Engineer: The target is the MSP domain-containing protein from Soboliphyme baturini.

Target sequence: MTGLQLEPGKRVSFNAPFLAKQKTAIRLTNKENWPIMYRISLTSPKRYNIDKMNGTLAVEASTLVVIYLNALKFREGMRDVITIEYCRIPQDYSLKFDEKFLSESDVVLRRTLPVHFNL

Starting minibinder: GRKLTKKESIEVERRLYDTYYSKFKAGPEPTHDLQYDVALKFMKDTGITNKVAVMILANVAFNKAFDKLMQ

Folding the sequences together gives this model.
């Protein structure tokens, strides 16, 4: 597999009852041939807390992103999506996350994971 | 389902923890889909019908097993 590998790769699930904060994690592994910087976003950010919203990954490096779901009242039709955007870090560039660099990059790659609520 | 006693709750949590940790060591990533499926099978195998109580305990047990794996 090339690109940014996600585990889980198809969806992030949370389980009823939604009476207290729950946590899960996504493992990101950089399978590109160059270092990357990444940023994470949610379509409904107030429902979640994420331990790290951005970072960098050397080639073949992995990191664990912990996602907390706040207590909620489930509603049919909730459509939350987690998006991970990333771009290449050039050879002579800082290996620290740079919001402006990512936002201005001509080539930004994207992975998305829907959130599923098991009732 | 009837309310679990405190003693039952401790035992349910312990058994779920042992199952989750064993599965995490065997390879599958610790997902909440795995958490859910294990809890439902546990209910079926034991005859416990209070799904809300079991799922609360499953979340606690899952988090503890996950944290142990990450040490």
């Amino acid at each position: 597999m090339t690109g940014l590998q996600l585990e889980p790769g198809k969806r992030v699930s949370f389980n009823a009852p939604f009476l207290a904060k729950q946590k899960t994690a996504i493992r990101l592994t950089n399978k590109e041939n160059w270092p990357i910087m990444y940023r994470i976003s949610l379509t409904s950010p107030k429902r979640y807390n994420i331990d790290k919203m951005n970072g960098t990954l050397a080639v073949e490096a992995s990191t664990l992103v912990v996602i907390y779901l706040n207590a909620l009242k489930f509603r049919e039709g909730m459509r939350d999506v987690i998006t991970i955007e990333y771009c290449r870090i050039p050879q002579d560039y800082s290996l620290k996350f740079d919001e402006k660099f990512l936002s201005e990059s001509d080539v930004v790659l994207r992975r998305t994971l829907p959130v599923h609520f098991n009732l | 389902g009837r309310k679990l006693t405190k003693k039952e709750s401790i035992e349910v949590e312990r058994r779920l923890y042992d199952t989750y940790y064993s599965k995490f060591k065997a390879g599958p990533e610790p997902t909440h889909d795995l958490q859910y499926d294990v809890a439902l099978k546990f209910m079926k195998d034991t005859g416990i019908t209070n799904k809300v109580a079991v799922m609360i305990l499953a979340n606690v047990a899952f988090n503890k097993a996950f944290d142990k794996l990450m040490q």

Analyst: Every structure and binding change here comes from a prediction model's assessment of the interface, and none is measured.

Engineer: What does V52→E do in the binder's helix 3?

Analyst: It ranks about level with the parent, which stays. Valine only grazes the target's P17, while the longer glutamate rests against it, but the added contact brings no clear gain.

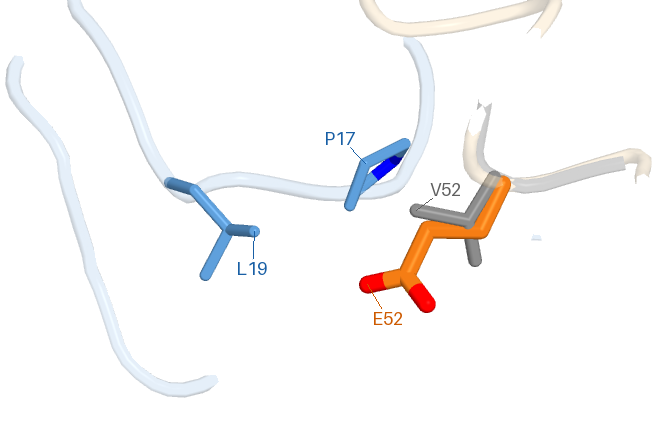
V52→E beside target P17 and L19, with the old side chain gray, the new one orange and target residues blue. Each close-up shows one of several predicted models, with close polar atoms joined by dashes; a bond that most other predictions lack is treated as absent in the text.

Engineer: And V52→W?

Analyst: That ranks lower. Tryptophan reaches both P17 and L19 on the target, but the binder's D33 and Y36 lose their hydrogen bonds to target N118 and L119. The bulky ring may shift the binder enough to cost those bonds.

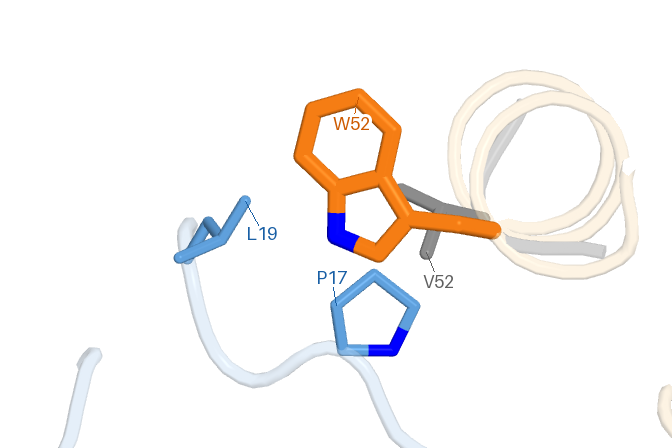
V52→W near target P17 and L19.

Engineer: How about M55→K, further along that helix?

Analyst: It is predicted to impair binding. Methionine lies against the target's N15, whereas lysine moves to A16 and hydrogen-bonds to the L119 backbone. Other contacts rearrange too, and the new bond apparently does not make up for the packing it replaces.

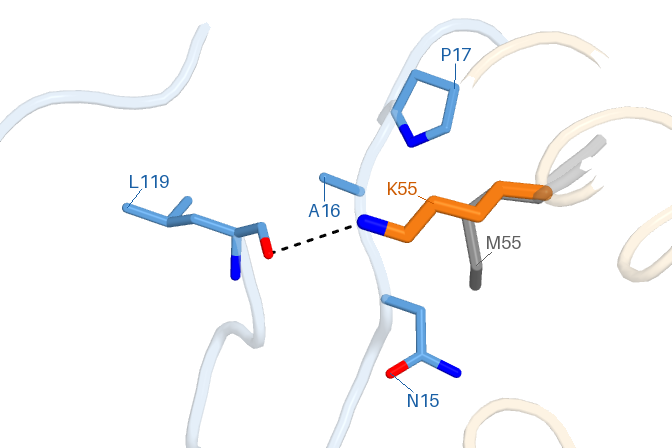
M55→K with target N15, A16, P17 and L119.

Engineer: Suppose we combine H32→Y and Q35→H in helix 2 with M70→W in helix 3.

Analyst: The variant ranks lower. Tyrosine still fits against the target's strand but lacks histidine's hydrogen bonds to the S13 and K23 backbones. Binder position 35 loses its bond to target N15, while tryptophan touches target L64 as methionine does. Lost hydrogen bonding is a plausible cause, though the three effects cannot be separated here.

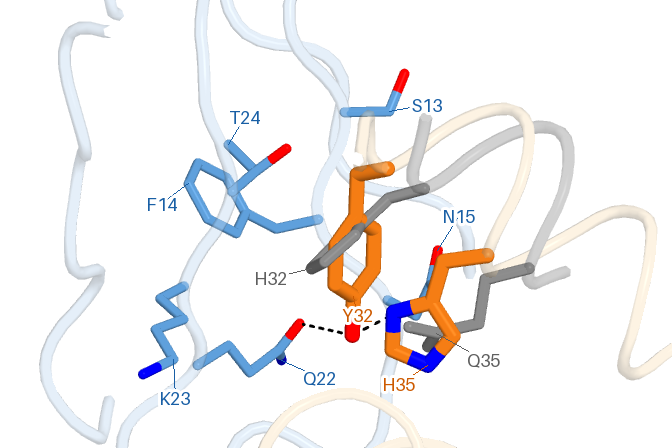
H32→Y and Q35→H with target S13, F14, N15, Q22, K23 and T24.

Engineer: What about K51→I, N63→D and M70→W, all in helix 3?

Analyst: This combination ranks far lower. In the parent, those positions hydrogen-bond to the target's L119 backbone, touch K23 and touch L64, respectively. The variant has no reliable modelled arrangement on the target, so I cannot trace the drop to one substitution.

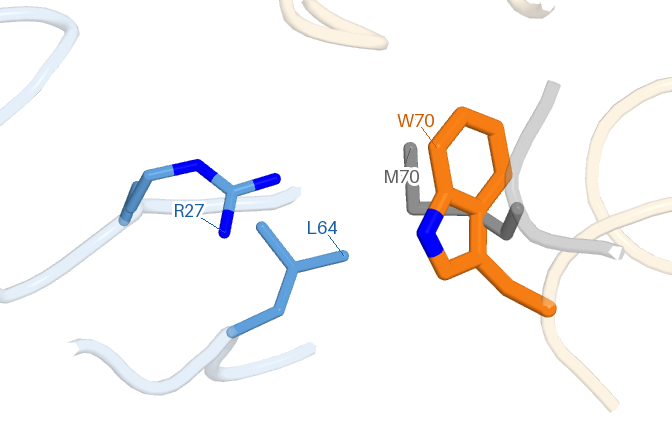
M70→W near target R27 and L64.

Engineer: What happens with H32→Y alone?

Analyst: Predicted binding falls sharply, and the model cannot place the binder with confidence. Tyrosine may be too large for the spot where histidine bonds to the target's S13 and K23 backbones. The contacts do not explain why it fares less badly alongside Q35→H and M70→W.

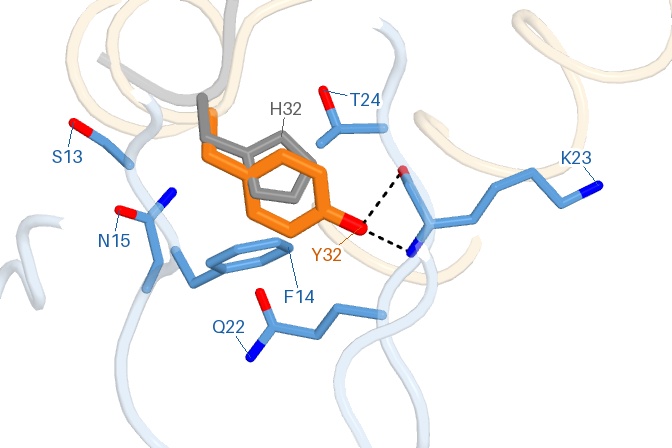
H32→Y with target S13, F14, N15, Q22, K23 and T24.

Engineer: And H32→F?

Analyst: It also ranks far below the parent, again without a dependable docked structure. Phenylalanine is bulkier than histidine and its ring cannot donate those hydrogen bonds, which suggests that an aromatic ring is not enough here.

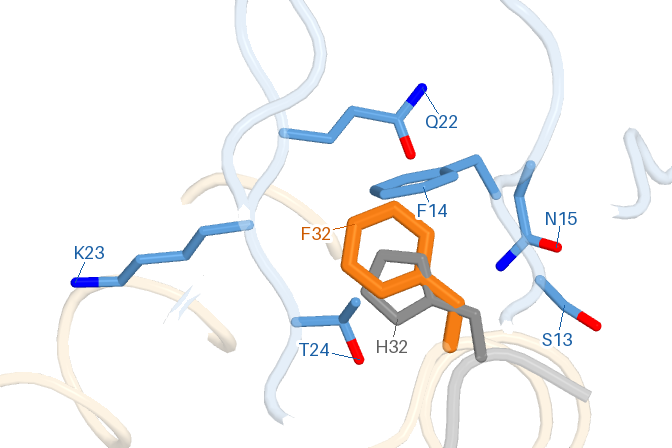
H32→F with target S13, F14, N15, Q22, K23 and T24.

Engineer: How does H32→N compare?

Analyst: It ranks far higher and becomes the parent. Asparagine keeps the bonds to the target's S13 and K23 backbones, and its main chain now bonds to T24 as well as N15. The binder's N59 also gains a bond to the target's K21 backbone. A compact amide probably supplies the same polar links while letting the two proteins settle together more snugly.

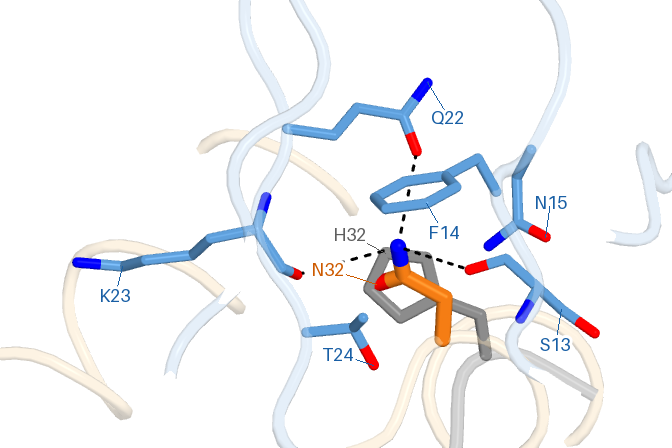
H32→N with target S13, F14, N15, Q22, K23 and T24.

Engineer: On that parent, what does K51→I do by itself?

Analyst: It is predicted to impair binding severely. Lysine hydrogen-bonds to the backbone of L119, the last residue of the target chain, while isoleucine makes no lasting contact. The binder's N32 also loses its bond to target K23. A long, positive side chain seems well suited to that chain end.

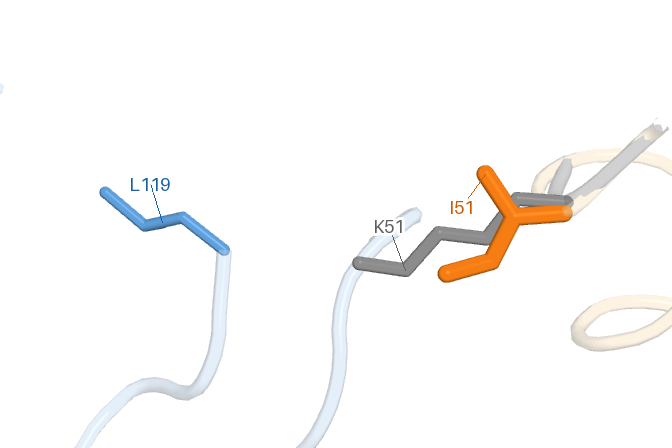
K51→I beside target L119.

Engineer: What if helix 2 carries D33→R?

Analyst: The ranking drops. Aspartate forms a salt bridge with the target's R11 and hydrogen bonds with S13 and N118. Arginine gives up all of these and puts a positive charge beside R11, where it is likely repelled.

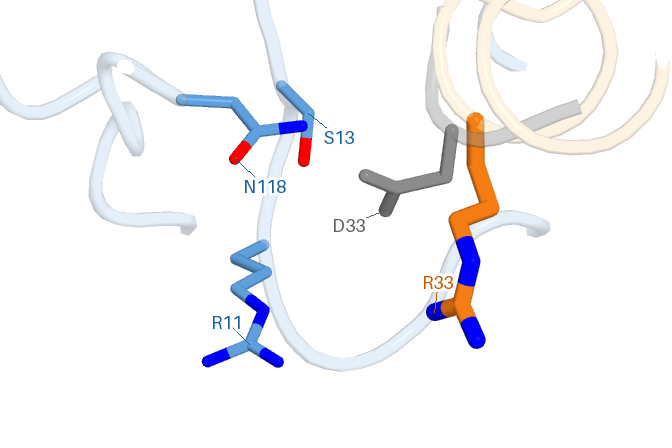
D33→R with target R11, S13 and N118.

Engineer: And Y36→F, a turn along the same helix?

Analyst: Predicted binding is essentially unchanged, so the parent stays. Without the hydroxyl, the hydrogen bond to the target's L119 backbone disappears, but the ring still lies against N15 and N118 and now touches L119. The ring appears to matter more than the hydroxyl.

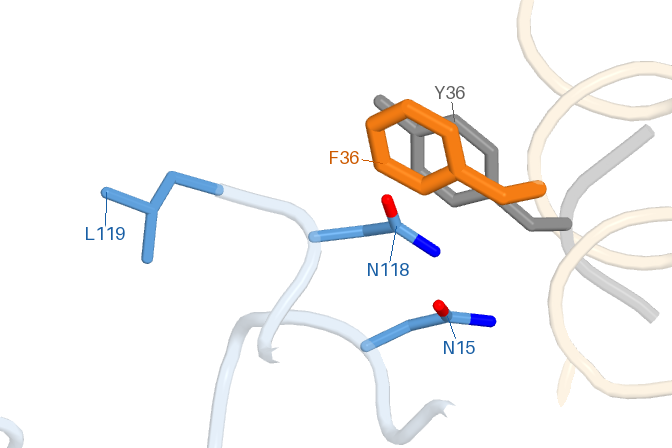
Y36→F with target N15, N118 and L119.

Engineer: What about Y36→K?

Analyst: That one ranks lower. Lysine retains only the contact with target N118, and the binder's K51 loses its bond to L119. A flexible chain probably cannot cover this patch as either ring does, and its charge may disturb K51.

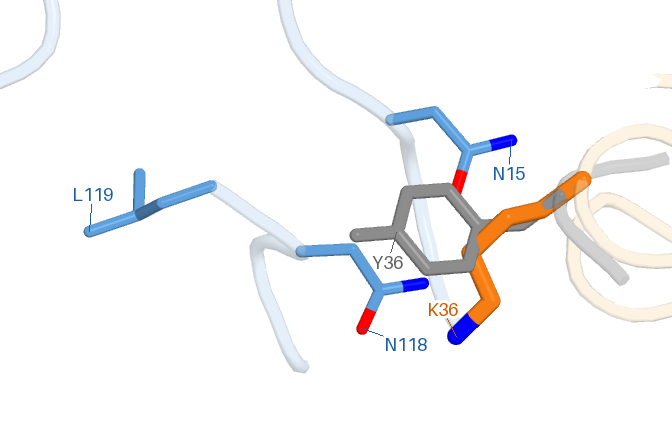
Y36→K with target N15, N118 and L119.

Engineer: Back at position 33, how does D33→N fare?

Analyst: It is predicted to weaken binding. Asparagine keeps the hydrogen bond to the target's S13 but loses the N118 bond and the R11 salt bridge. Since it is nearly the same size as aspartate, the negative charge looks like the important feature.

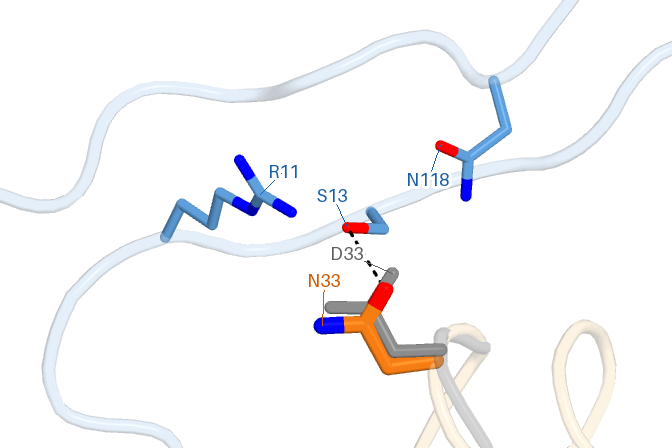
D33→N with target R11, S13 and N118.

Engineer: What comes of M55→F?

Analyst: It ranks below the parent. Phenylalanine leaves the target's N15 and only brushes A16 and P17. Both lysine and phenylalanine give up the N15 contact, so methionine's flexible, uncharged chain seems the better fit.

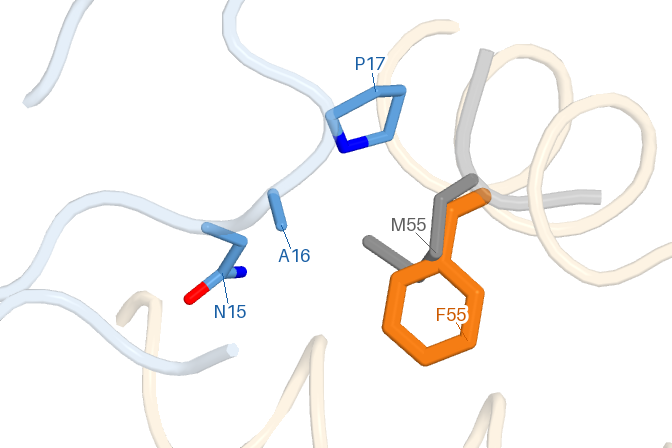
M55→F with target N15, A16 and P17.

Engineer: And N63→S in helix 3?

Analyst: This ranks higher and is carried forward as the parent. Asparagine sits against the target's K23, while serine hardly reaches it. No new contact explains the gain, although a smaller side chain might ease crowding.

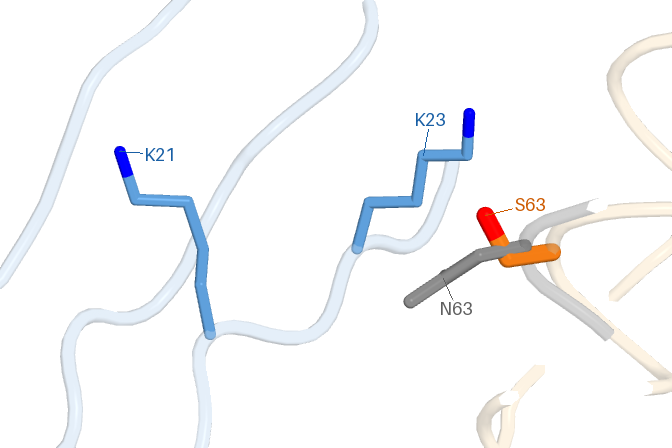
N63→S near target K21 and K23.

Engineer: What about P28→A and E29→L, in the loop before helix 2, together with V52→E?

Analyst: Together they are predicted to improve binding, and all three enter the parent. E29 has a salt bridge with the target's R27 but also sits near the like-charged E7. Leucine packs against both without a charge, and the binder's P30 gains packing and a backbone hydrogen bond with target A25. Position 28 makes no stable contact either way, and E52 rests on target P17. V52→E alone is neutral on the starting design, which hints at the loop, but no single substitution can take the credit.

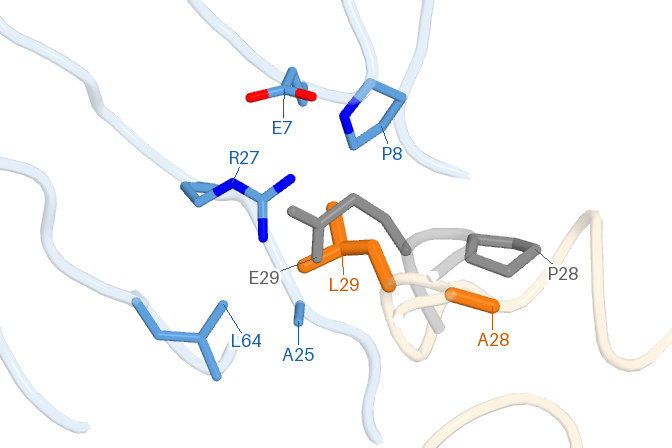
E29→L and P28→A with target E7, P8, A25, R27 and L64.

Engineer: How do I56→K, F62→M and F66→V do together in helix 3?

Analyst: They rank far lower and are not kept. Binder position 56 still touches target P17, and position 62 still skims K23. F66, however, spans the target's K23, T24, A25, L64 and V66, while valine reaches only K23. Binder residues N32, D33 and Y36 each lose a hydrogen bond too, despite new bonds elsewhere. Losing the broad ring is a plausible cause, but that substitution is not tested alone.

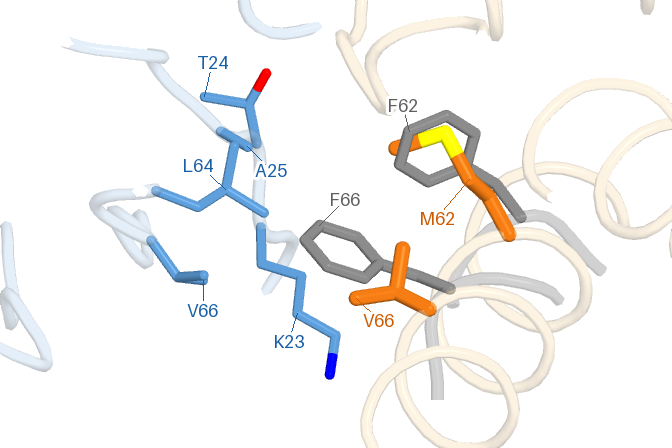
F66→V and F62→M with target K23, T24, A25, L64 and V66.

Engineer: Which design is best overall?

Analyst: The one with P28→A, E29→L, H32→N, V52→E and N63→S. It ranks far above the start, and its interface is predicted with confidence.

Final sequence: GRKLTKKESIEVERRLYDTYYSKFKAGALPTNDLQYDVALKFMKDTGITNKEAVMILANVAFSKAFDKLMQ

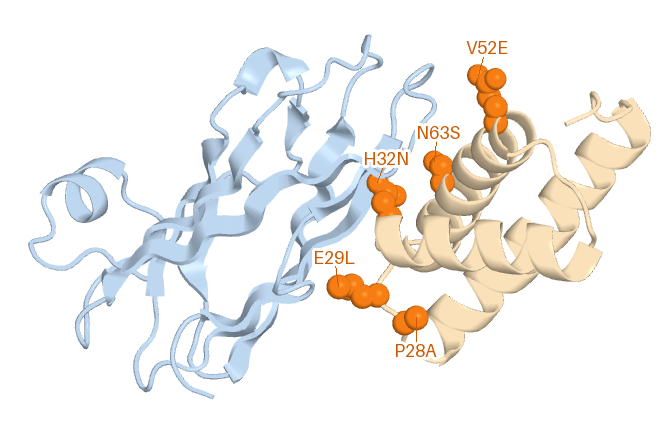
The final complex, with the target pale blue, the binder pale orange and side chains that differ from the start as orange spheres.

Engineer: So what does this target want from a binder?

Analyst: The predictions favor a compact hydrogen-bonding side chain at binder position 32, with asparagine linking the target's S13 and K23 backbones. They favor a negative charge at 33 facing target R11, an aromatic ring at 36 over N15 and N118, lysine at 51 reaching L119, and methionine at 55 against N15. A small serine is preferred at 63. With less certainty, because the evidence comes from combined substitutions, they favor an uncharged leucine at 29 and a broad ring at 66 over the target's strands.

At the binder's positions, they argue against large rings at 32, 52 and 55, lysine at 36 or 55, and removing the charge at 33 or 51. Extra contact alone does not reliably raise the ranking, so a new side chain should also preserve the hydrogen bonds around it.